The site on this histidine kinase from Bacillaceae, whose sequence here may be a single domain, poses a mixed chemical problem. A binder must cover a greasy helical surface and also satisfy charged groups of both signs around it. The structures and the outcomes below are computed rather than measured, and experiments might not agree with them.

Target sequence: MDRWVHQMKTPLSVLELMTEDVDEPEAASMKEELERLRHGLSMVLYTARLRSMAEDIHVSATELLPLIHAVNKEHRRYYIRHHVYPKVITDDEKVVVMTDEKWLVFILTQLLLNAVKYSSGKSDVIHIQVTSTINGVTLTIKDFGVGIPIADQKRIFDKFFTGENGRRFRESTGMGLYLTKEMSEKLHHQIEVSSVLGEGTKITLHFTTTQNLTPM

Starting minibinder, 71 residues: HLSPEERKRLLLRIARKAAAAQLDQVLEEYPNDIAFAEALVDETAKFLKFQFGEDDPEFAAYLRRKVRDAQ

The predicted pose of the binder on its target:
């Protein structure tokens, strides 16, 4: 997403003003529902922008490790709140991929926040592994959380799908993994999931080219 | 004190007002990007149906009129 879309998000405080004709205890009790609505409307905005920007994707050579570290720094408070911390594992700190940086940041953010959320109370670590080979680069986000029920695994990328985990944790709008899948496909990054209920989930992004540095 | 149905109606009213305001902002900030505005109307309608379990073709039509009138 560009910065303009982020600036258009409706704050929770604005939604709370729309409850002015309800008594204060009732309005206060609606706070969680209003936050879910705020998040859902924000994701609708991202989804609409993605649909309209398909031809405006800007691919460039991007250093993967600095990007990962920047995303981790941005979400440090979230990691602390859930007591789940990322560990970056790589043999090569200078890995470059051809991608659109702003969309890859969005993809990483969605994957990392899910991994942390579903690890909370069960594990204190997630692994971010980068592997570079002559065939390409893989980026893997592996958690050791609750895992995904078999019945849900075929549908986790469906729009509005929340599954058992989403209902249990009361936070999913069903949009984040859908957007992740859609954007990964537009960037030509293959995405796959491997999960065992009770053991955790691994989501892998495949980048097809690692040697394409273009010196100017 | 609100019944569960009254609470749902209030949330839906809030959602519609917020969605319309979001579309107004897109139309103001991106006056020449019809594709974005139309995608936003479509995705808004899908989200409200998902969240509240009800189709609202009148509200969708209202949003589409806002897009048309901004042209």
């Amino acid at each position: 997403m560009d910065r303009w879309v982020h600036q258009m998000k409706t704050p929770l405080s604005v939604l709370e003003l729309m409850t002015e004709d309800v008594d204060e205890p009732e309005a206060a009790s609606m706070k969680e529902e209003l936050e879910r609505l705020r998040h859902g409307l924000s994701m609708v905005l991202y989804t609409a922008r993605l649909r309209s920007m398909a031809e405006d994707i800007h691919v460039s050579a991007t250093e993967l490790l600095p990007l990962i570290h920047a995303v981790n720094k941005e979400h440090r408070r979230y990691y602390i709140r859930h007591h789940v911390y990322p560990k970056v594992i790589t043999d090569d700190e200078k890995v470059v991929v051809m991608t659109d940086e702003k969309w890859l940041v969005f993809i990483l953010t969605q994957l990392l926040l899910n991994a942390v959320k579903y690890s909370s109370g069960k594990s204190d670590v997630i692994h971010i592994q980068v592997t570079s080979t002559i065939n390409g680069v893989t980026l893997t986000i592996k958690d050791f959380g609750v895992g995904i029920p078999i019945a849900d695994q075929k549908r986790i990328f469906d729009k509005f799908f929340t599954g058992e985990n989403g209902r249990r944790f009361r936070e999913s709008t069903g949009m984040g993994l859908y957007l992740t899948k859609e954007m990964s496909e537009k960037l030509h990054h293959q995405i796959e999931v491997s999960s065992v209920l009770g053991e955790g989930t691994k989501i892998t992004l495949h980048f097809t080219t690692t040697q394409n540095l273009t010196p100017m | 004190h609100l019944s569960p149905e009254e609470r749902k109606r209030l949330l839906l009213r809030i959602a519609r007002k917020a969605a319309a305001a979001q579309l107004d902002q897109v139309l103001e900030e991106y006056p020449n990007d019809i594709a974005f505005a139309e995608a936003l109307v479509d995705e808004t309608a899908k989200f409200l149906k998902f969240q509240f379990g009800e189709d609202d073709p009148e509200f969708a039509a209202y949003l589409r009129r806002k897009v048309r009138d901004a042209q």

On the target, M18, M30, L34, L37, L41, V44 and L45 supply much of the nonpolar surface. E26 and E33 bring negative charge near one part of it, while R49, R51 and K159 bring positive charge near another, with the aromatic F160 close to K159. The binder answers with two helices. Helix 1 places R7, L10, L11 and I14 near the acidic part, and Q22 further along. Helix 2 places F36, L40 and F47 on the nonpolar surface, with D42, E43 and K46 near the basic part. The starting design is the first template, and each trial is compared with the template current at that point.

## Trial 1: A35E

A35 lies near the start of binder helix 2, where its small side chain only grazes target S52. The substitution A35E introduces a longer, negatively charged side chain.

The change is predicted to be neutral, and the template is kept. E35 still makes only slight contact with S52. The new charge finds no firm partner in the model, which probably explains the lack of effect.

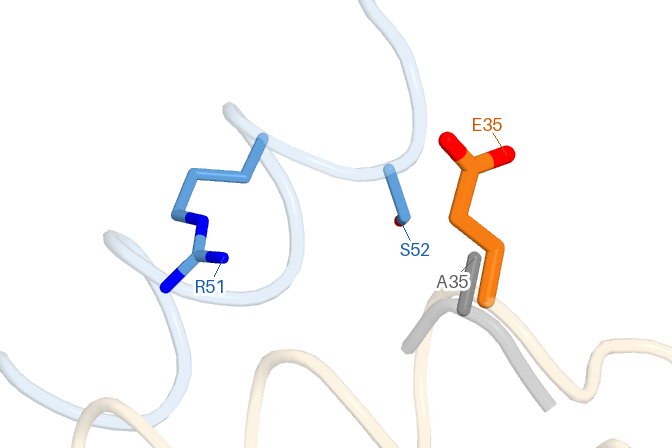
Close-up of A35E, with the old side chain in gray, the new one in orange, and target residues R51 and S52 in blue. Throughout, dashed lines are the polar contacts of just the one model drawn; the discussion ignores those that don't recur across predictions.

## Trial 2: A35E and K46E

A35E is tried again, now together with K46E. K46, on helix 2 of the binder, sits close to target R51 and K159, so three positive charges crowd together.

Predicted binding is stronger, and both substitutions enter the template. E46 forms a salt bridge with K159 and packs against F160, while E35 still only brushes S52. Since A35E alone is neutral in the same background, the gain most likely comes from K46E, which replaces repulsion with attraction.

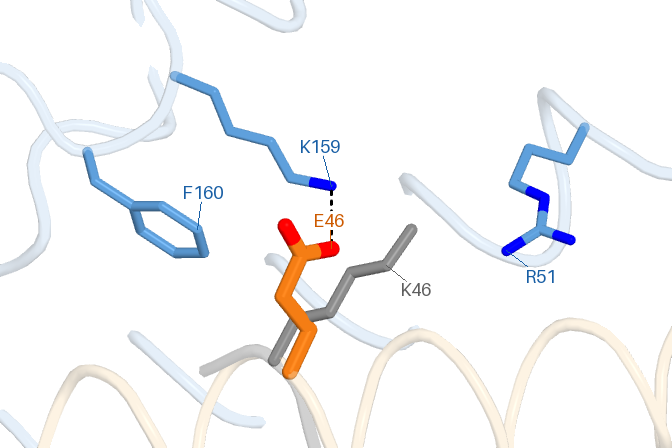
Close-up of K46E with target residues R51, K159 and F160.

## Trial 3: I14K and E43D

Two substitutions are made. I14, on helix 1, packs on target M18 and L34. E43, on helix 2, forms salt bridges with R51 and K159 and also packs on T47, A48 and R51.

The pair is predicted to bind more weakly, and the template stands. K14 now packs on V22 and L34. D43 keeps both salt bridges but loses its packing, as might be expected of a shorter side chain. Elsewhere, R7 loses its salt bridge with E26. The trial cannot say which substitution costs more.

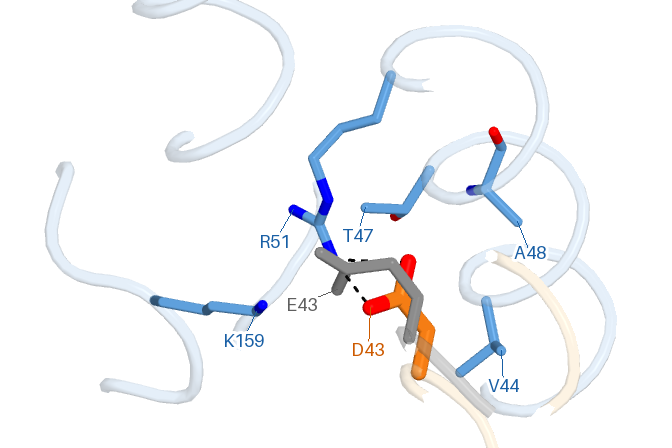
Close-up of E43D with target residues V44, T47, A48, R51 and K159.

## Trial 4: A15F and Q51N

A15, on helix 1, packs its small side chain on target L37. Q51, near the end of helix 2, makes only marginal contact with R36. The substitutions put a large aromatic ring at 15 and a shorter amide at 51.

Together they are predicted to be deleterious, so neither is carried forward. F15 reaches both L37 and L41, and N51 gains a hydrogen bond to R36. However, F47 no longer packs on L37. The bulk of F15 may displace neighboring contacts, but the two effects are not separated.

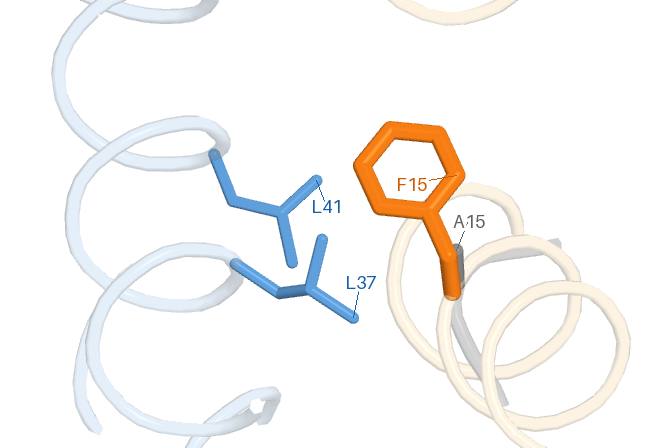
Close-up of A15F with target residues L37 and L41.

## Trial 5: R7K and T44L

R7, on helix 1, is a busy residue: it forms salt bridges with target E26 and E33, hydrogen bonds to S29 and its backbone, and packs on M30 and E33. T44, on helix 2, barely meets V44 of the target. The substitutions are R7K and T44L.

The combined effect is predicted to be neutral, and the template does not change. K7 keeps the E26 salt bridge, a hydrogen bond to S29 and the packing on M30, but loses its interactions with E33. L44 now packs on V44. A nonpolar gain may offset a polar loss, though the pair cannot prove it.

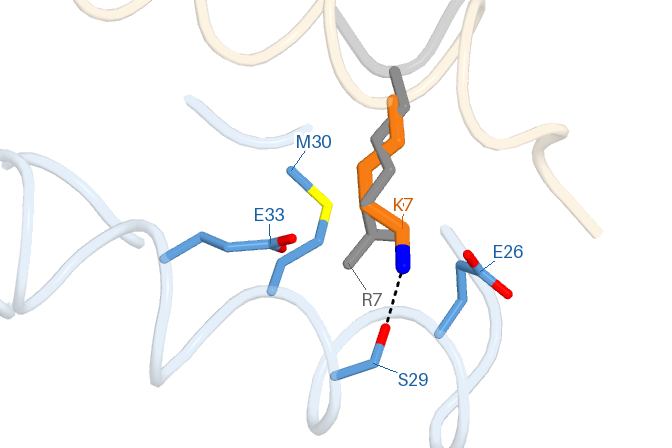
Close-up of R7K with target residues E26, S29, M30 and E33.

## Trial 6: Q22I

Q22, on helix 1, hydrogen-bonds through its side chain to the backbone of target L41 and packs on L45. Q22I swaps this polar side chain for a branched, nonpolar one.

Predicted binding is weaker, and Q22 stays in the template. I22 packs on L41, but the hydrogen bond is gone and so is the contact with L45. Isoleucine cannot make that hydrogen bond, which is the likeliest reason for the decline. Some contacts farther away also shift, including the loss of R7's salt bridge with E26.

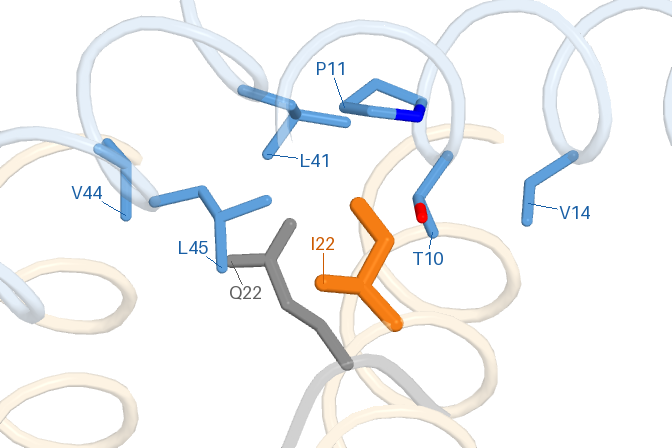
Close-up of Q22I with target residues T10, P11, V14, L41, V44 and L45.

## Trial 7: K17P and F36Y

K17, on helix 1, lays its side chain against target M18. F36, on helix 2, packs on L45, A48 and R49. The substitutions are K17P and F36Y.

Overall, the pair is predicted to be neutral and is not adopted. P17 makes only a faint contact with target Q7, and Y36 keeps A48 and R49 but not L45. Several helix 1 contacts rearrange, with gains and losses that give no clear account of the result. Because proline generally disfavors the interior of a helix, this tolerance deserves caution.

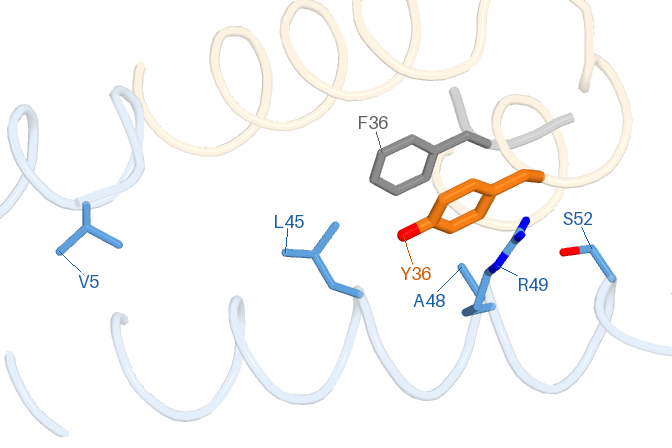
Close-up of F36Y with target residues V5, L45, A48, R49 and S52.

## Trial 8: E43R

E43 of helix 2 is tested alone, this time with its charge reversed. In the template it bridges to target R51 and K159 and packs on T47, A48 and R51.

E43R is predicted to bind more weakly, and E43 is retained. R43 still packs on T47 and A48, but now faces R51 and K159 with a charge of the same sign. The neighboring D42 also loses its salt bridge with R51. Repulsion in place of attraction is the probable cause.

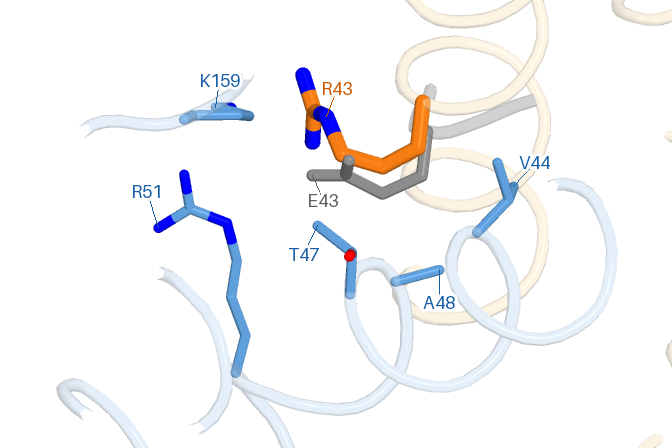
Close-up of E43R with target residues V44, T47, A48, R51 and K159.

## Trial 9: E46I and F50L

E46, acquired in trial 2, pairs with target K159 and packs on F160. F50, one turn further along helix 2, also packs on F160. E46I removes the charge, and F50L removes the aromatic ring.

The two together are predicted to be deleterious, and the template is unchanged. I46 and L50 both still pack on F160, but the salt bridge with K159 is lost. That loss is a plausible contributor, although F50L may share the blame.

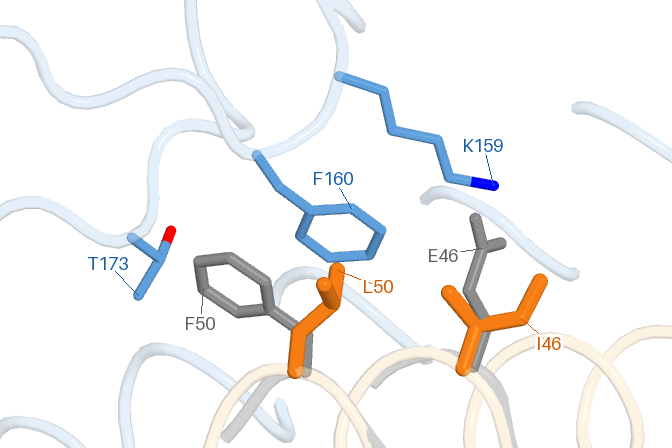
Close-up of E46I and F50L with target residues K159, F160 and T173.

## Trial 10: E35D

E35, also acquired in trial 2, has only slight contact with target S52. E35D keeps the negative charge on a shorter side chain.

The outcome is predicted to be neutral, and E35 remains. D35 touches S52 just as lightly, while I14 on the other helix picks up packing on L37. With so little contact at position 35 before or after, side-chain length probably matters little here.

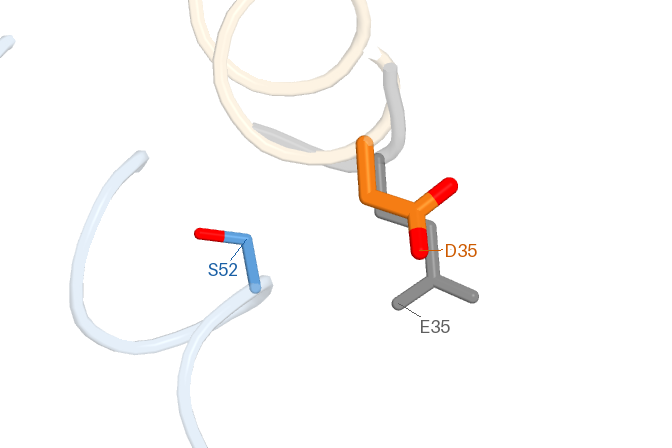
Close-up of E35D with target residue S52.

## Trial 11: L11F and E46D

L11, on helix 1, packs on target M30 and E33. E46, on helix 2, has its salt bridge with K159 and its packing on F160. The substitutions are L11F, which adds bulk, and E46D, which shortens the acid.

Predicted binding is weaker, and neither substitution is kept. F11 extends its packing to L34, and D46 preserves both of E46's contacts. Meanwhile R7 loses its interactions with E26 and E33, and L10 its packing on M30. The larger ring may disturb these helix 1 neighbors, but the pairing leaves this unproven.

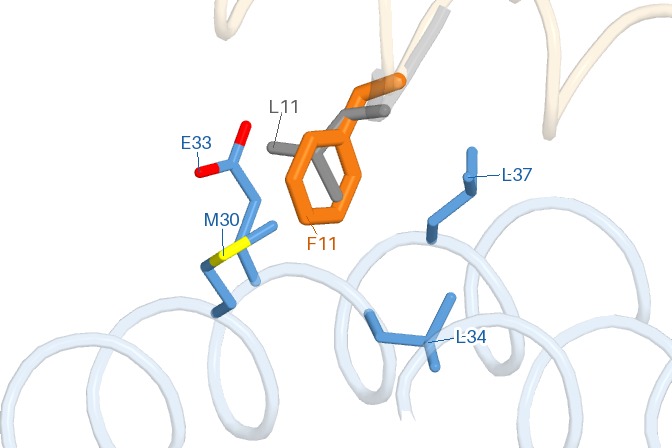
Close-up of L11F with target residues M30, E33, L34 and L37.

## Trial 12: L2N and Q22M

L2, in the loop before helix 1, packs on target E26. Q22 has its hydrogen bond to the backbone of L41 and its packing on L45. L2N makes the first position polar, and Q22M makes the second nonpolar.

The pair is predicted to bind less tightly, and the template holds. N2 has no steady contact with the target. M22 packs on P11, L41 and L45, but without the hydrogen bond. R7 also loses its hydrogen bond to the backbone of S29. Either substitution could be responsible.

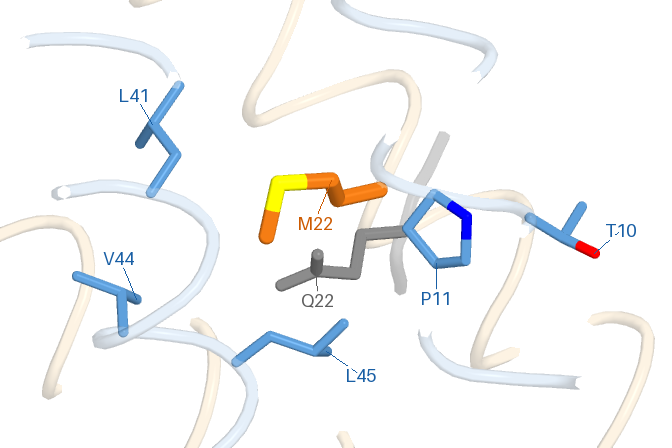
Close-up of Q22M with target residues T10, P11, L41, V44 and L45.

## Trial 13: L12K and D42E

L12, on helix 1, has no steady contact with the target. D42, on helix 2, forms a salt bridge with target R51. The substitutions are L12K and D42E.

The model predicts a neutral result, and the template is left alone. K12 also stays clear of the target, and E42 retains the salt bridge with R51. Keeping the acid's charge probably explains why position 42 accepts the change.

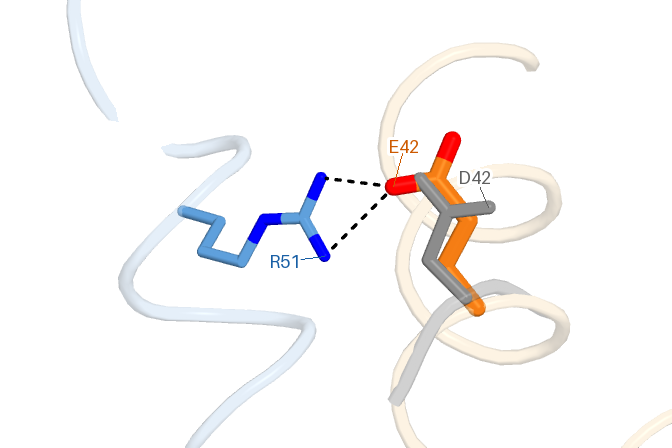
Close-up of D42E with target residue R51.

## Trial 14: E29V and F50L

E29, near the end of helix 1, forms a salt bridge with target R3 and packs on M8. F50, on helix 2, packs on F160. E29V removes a charge, while F50L is the same substitution that accompanies E46I in trial 9.

This combination is predicted to be deleterious and is set aside. V29 has no steady contact with the target. L50 still packs on F160, but E46 no longer does. Losing the charged partner for R3 may contribute, yet the share due to F50L remains open.

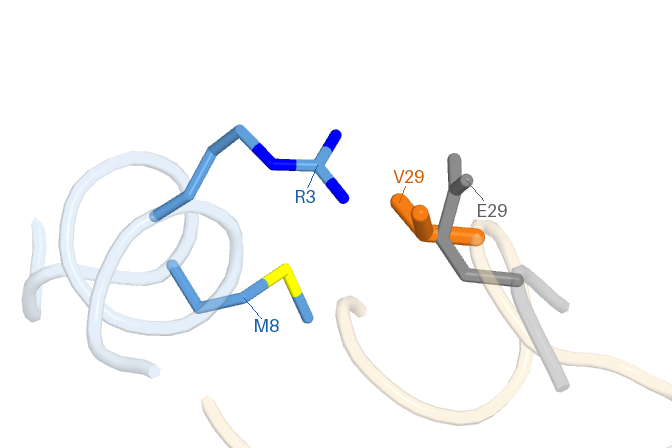
Close-up of E29V with target residues R3 and M8.

## Trial 15: Q22M

Q22M, paired with L2N in trial 12, is now made alone. Q22 again starts with its side-chain hydrogen bond to the backbone of target L41 and its packing on L45.

Even alone, the substitution is predicted to bind more weakly, so Q22 is kept. M22 packs on P11, L41 and L45, which is more nonpolar contact than glutamine has. The missing hydrogen bond is the likely cost, consistent with Q22I. Q22M can therefore account for at least part of the decline in trial 12, while the effect of L2N stays unresolved.

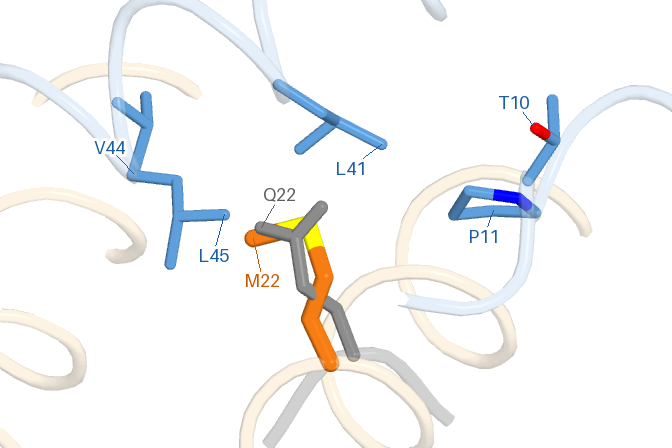
Close-up of Q22M made alone, with target residues T10, P11, L41, V44 and L45.

## Trial 16: Q51M

Q51, near the end of helix 2, does little more than graze target R36. Q51M replaces its polar amide with a flexible, nonpolar side chain.

Predicted binding is stronger, and M51 joins the template. The new side chain packs on L37, and the only listed loss is E29's packing on M8. A nonpolar side chain meeting a nonpolar target residue is the simplest explanation.

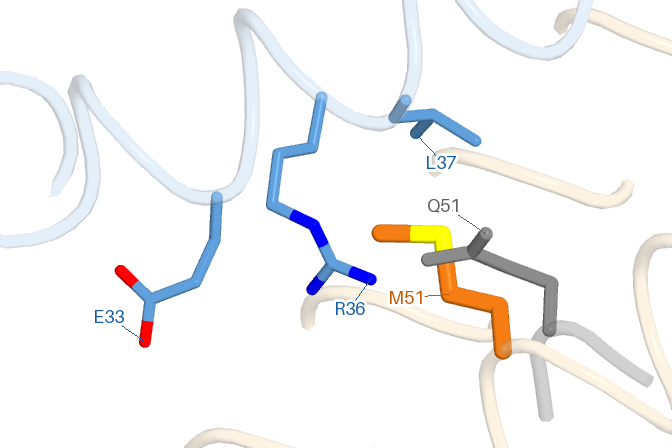
Close-up of Q51M with target residues E33, R36 and L37.

## Trial 17: L40I

L40, in the middle of helix 2, packs on target V44, L45 and A48. L40I keeps the side chain nonpolar and similar in size but changes its branching.

The substitution is predicted to be neutral, and L40 stays. I40 packs on L45 and A48 but not on V44, which E43 now contacts instead. The preserved nonpolar character probably accounts for the small effect.

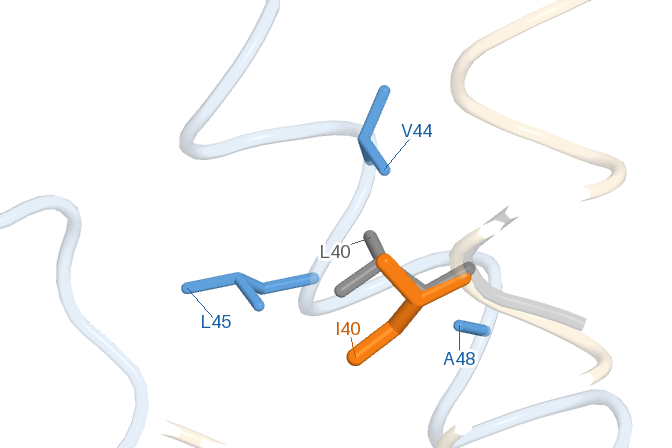
Close-up of L40I with target residues V44, L45 and A48.

## The final design

The best design overall is the template from trial 16, which carries A35E, K46E and Q51M. It is predicted to bind far better than the starting design, and its modelled interface is confident.

Final sequence: HLSPEERKRLLLRIARKAAAAQLDQVLEEYPNDIEFAEALVDETAEFLKFMFGEDDPEFAAYLRRKVRDAQ

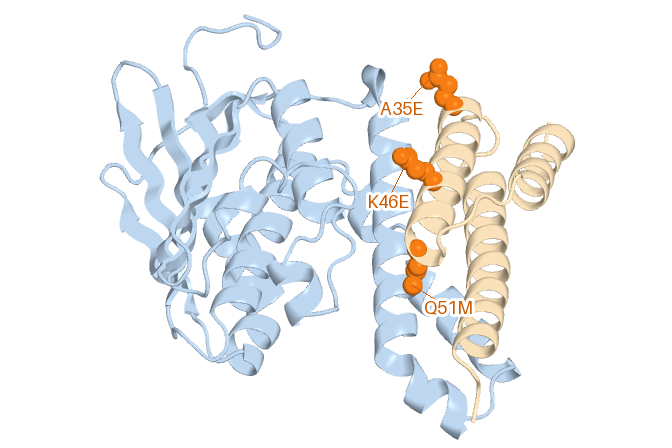
The whole final complex, with the target in pale blue, the binder in pale orange, and the side chains that differ from the start as orange spheres.

## What this target wants from a binder

The predictions favor acidic side chains facing the target's R51 and K159. Reversing the charge at binder position 43 is unfavorable, whereas introducing a glutamate at 46 is the likely source of the first gain. At 42, aspartate and glutamate both keep the salt bridge with R51. Shortening E43 or E46 to aspartate appears only in weaker pairs, so the ideal length is less certain.

Position 22 needs a side chain that can hydrogen-bond to the backbone of target L41. Isoleucine and methionine both pack there, and each is predicted to be worse alone. At 51, by contrast, methionine's packing on L37 is favored over glutamine. More nonpolar contact thus helps only where it does not cost a valuable polar interaction.

Nonpolar side chains at 10, 11, 14, 36, 40 and 47 cover the greasy surface, with isoleucine tolerated at 40. It seems prudent to keep A15 small, L11 unenlarged, I14 uncharged and F50 aromatic, though the evidence for each comes only from combined substitutions. A positive charge at position 7 suits target E26 and E33, and lysine there is tolerated alongside T44L. Position 35 makes little contact and accepts alanine, glutamate or aspartate. Above all, the predictions advise against placing positive charge beside R51 and K159, or giving up the hydrogen bond at position 22 for extra packing.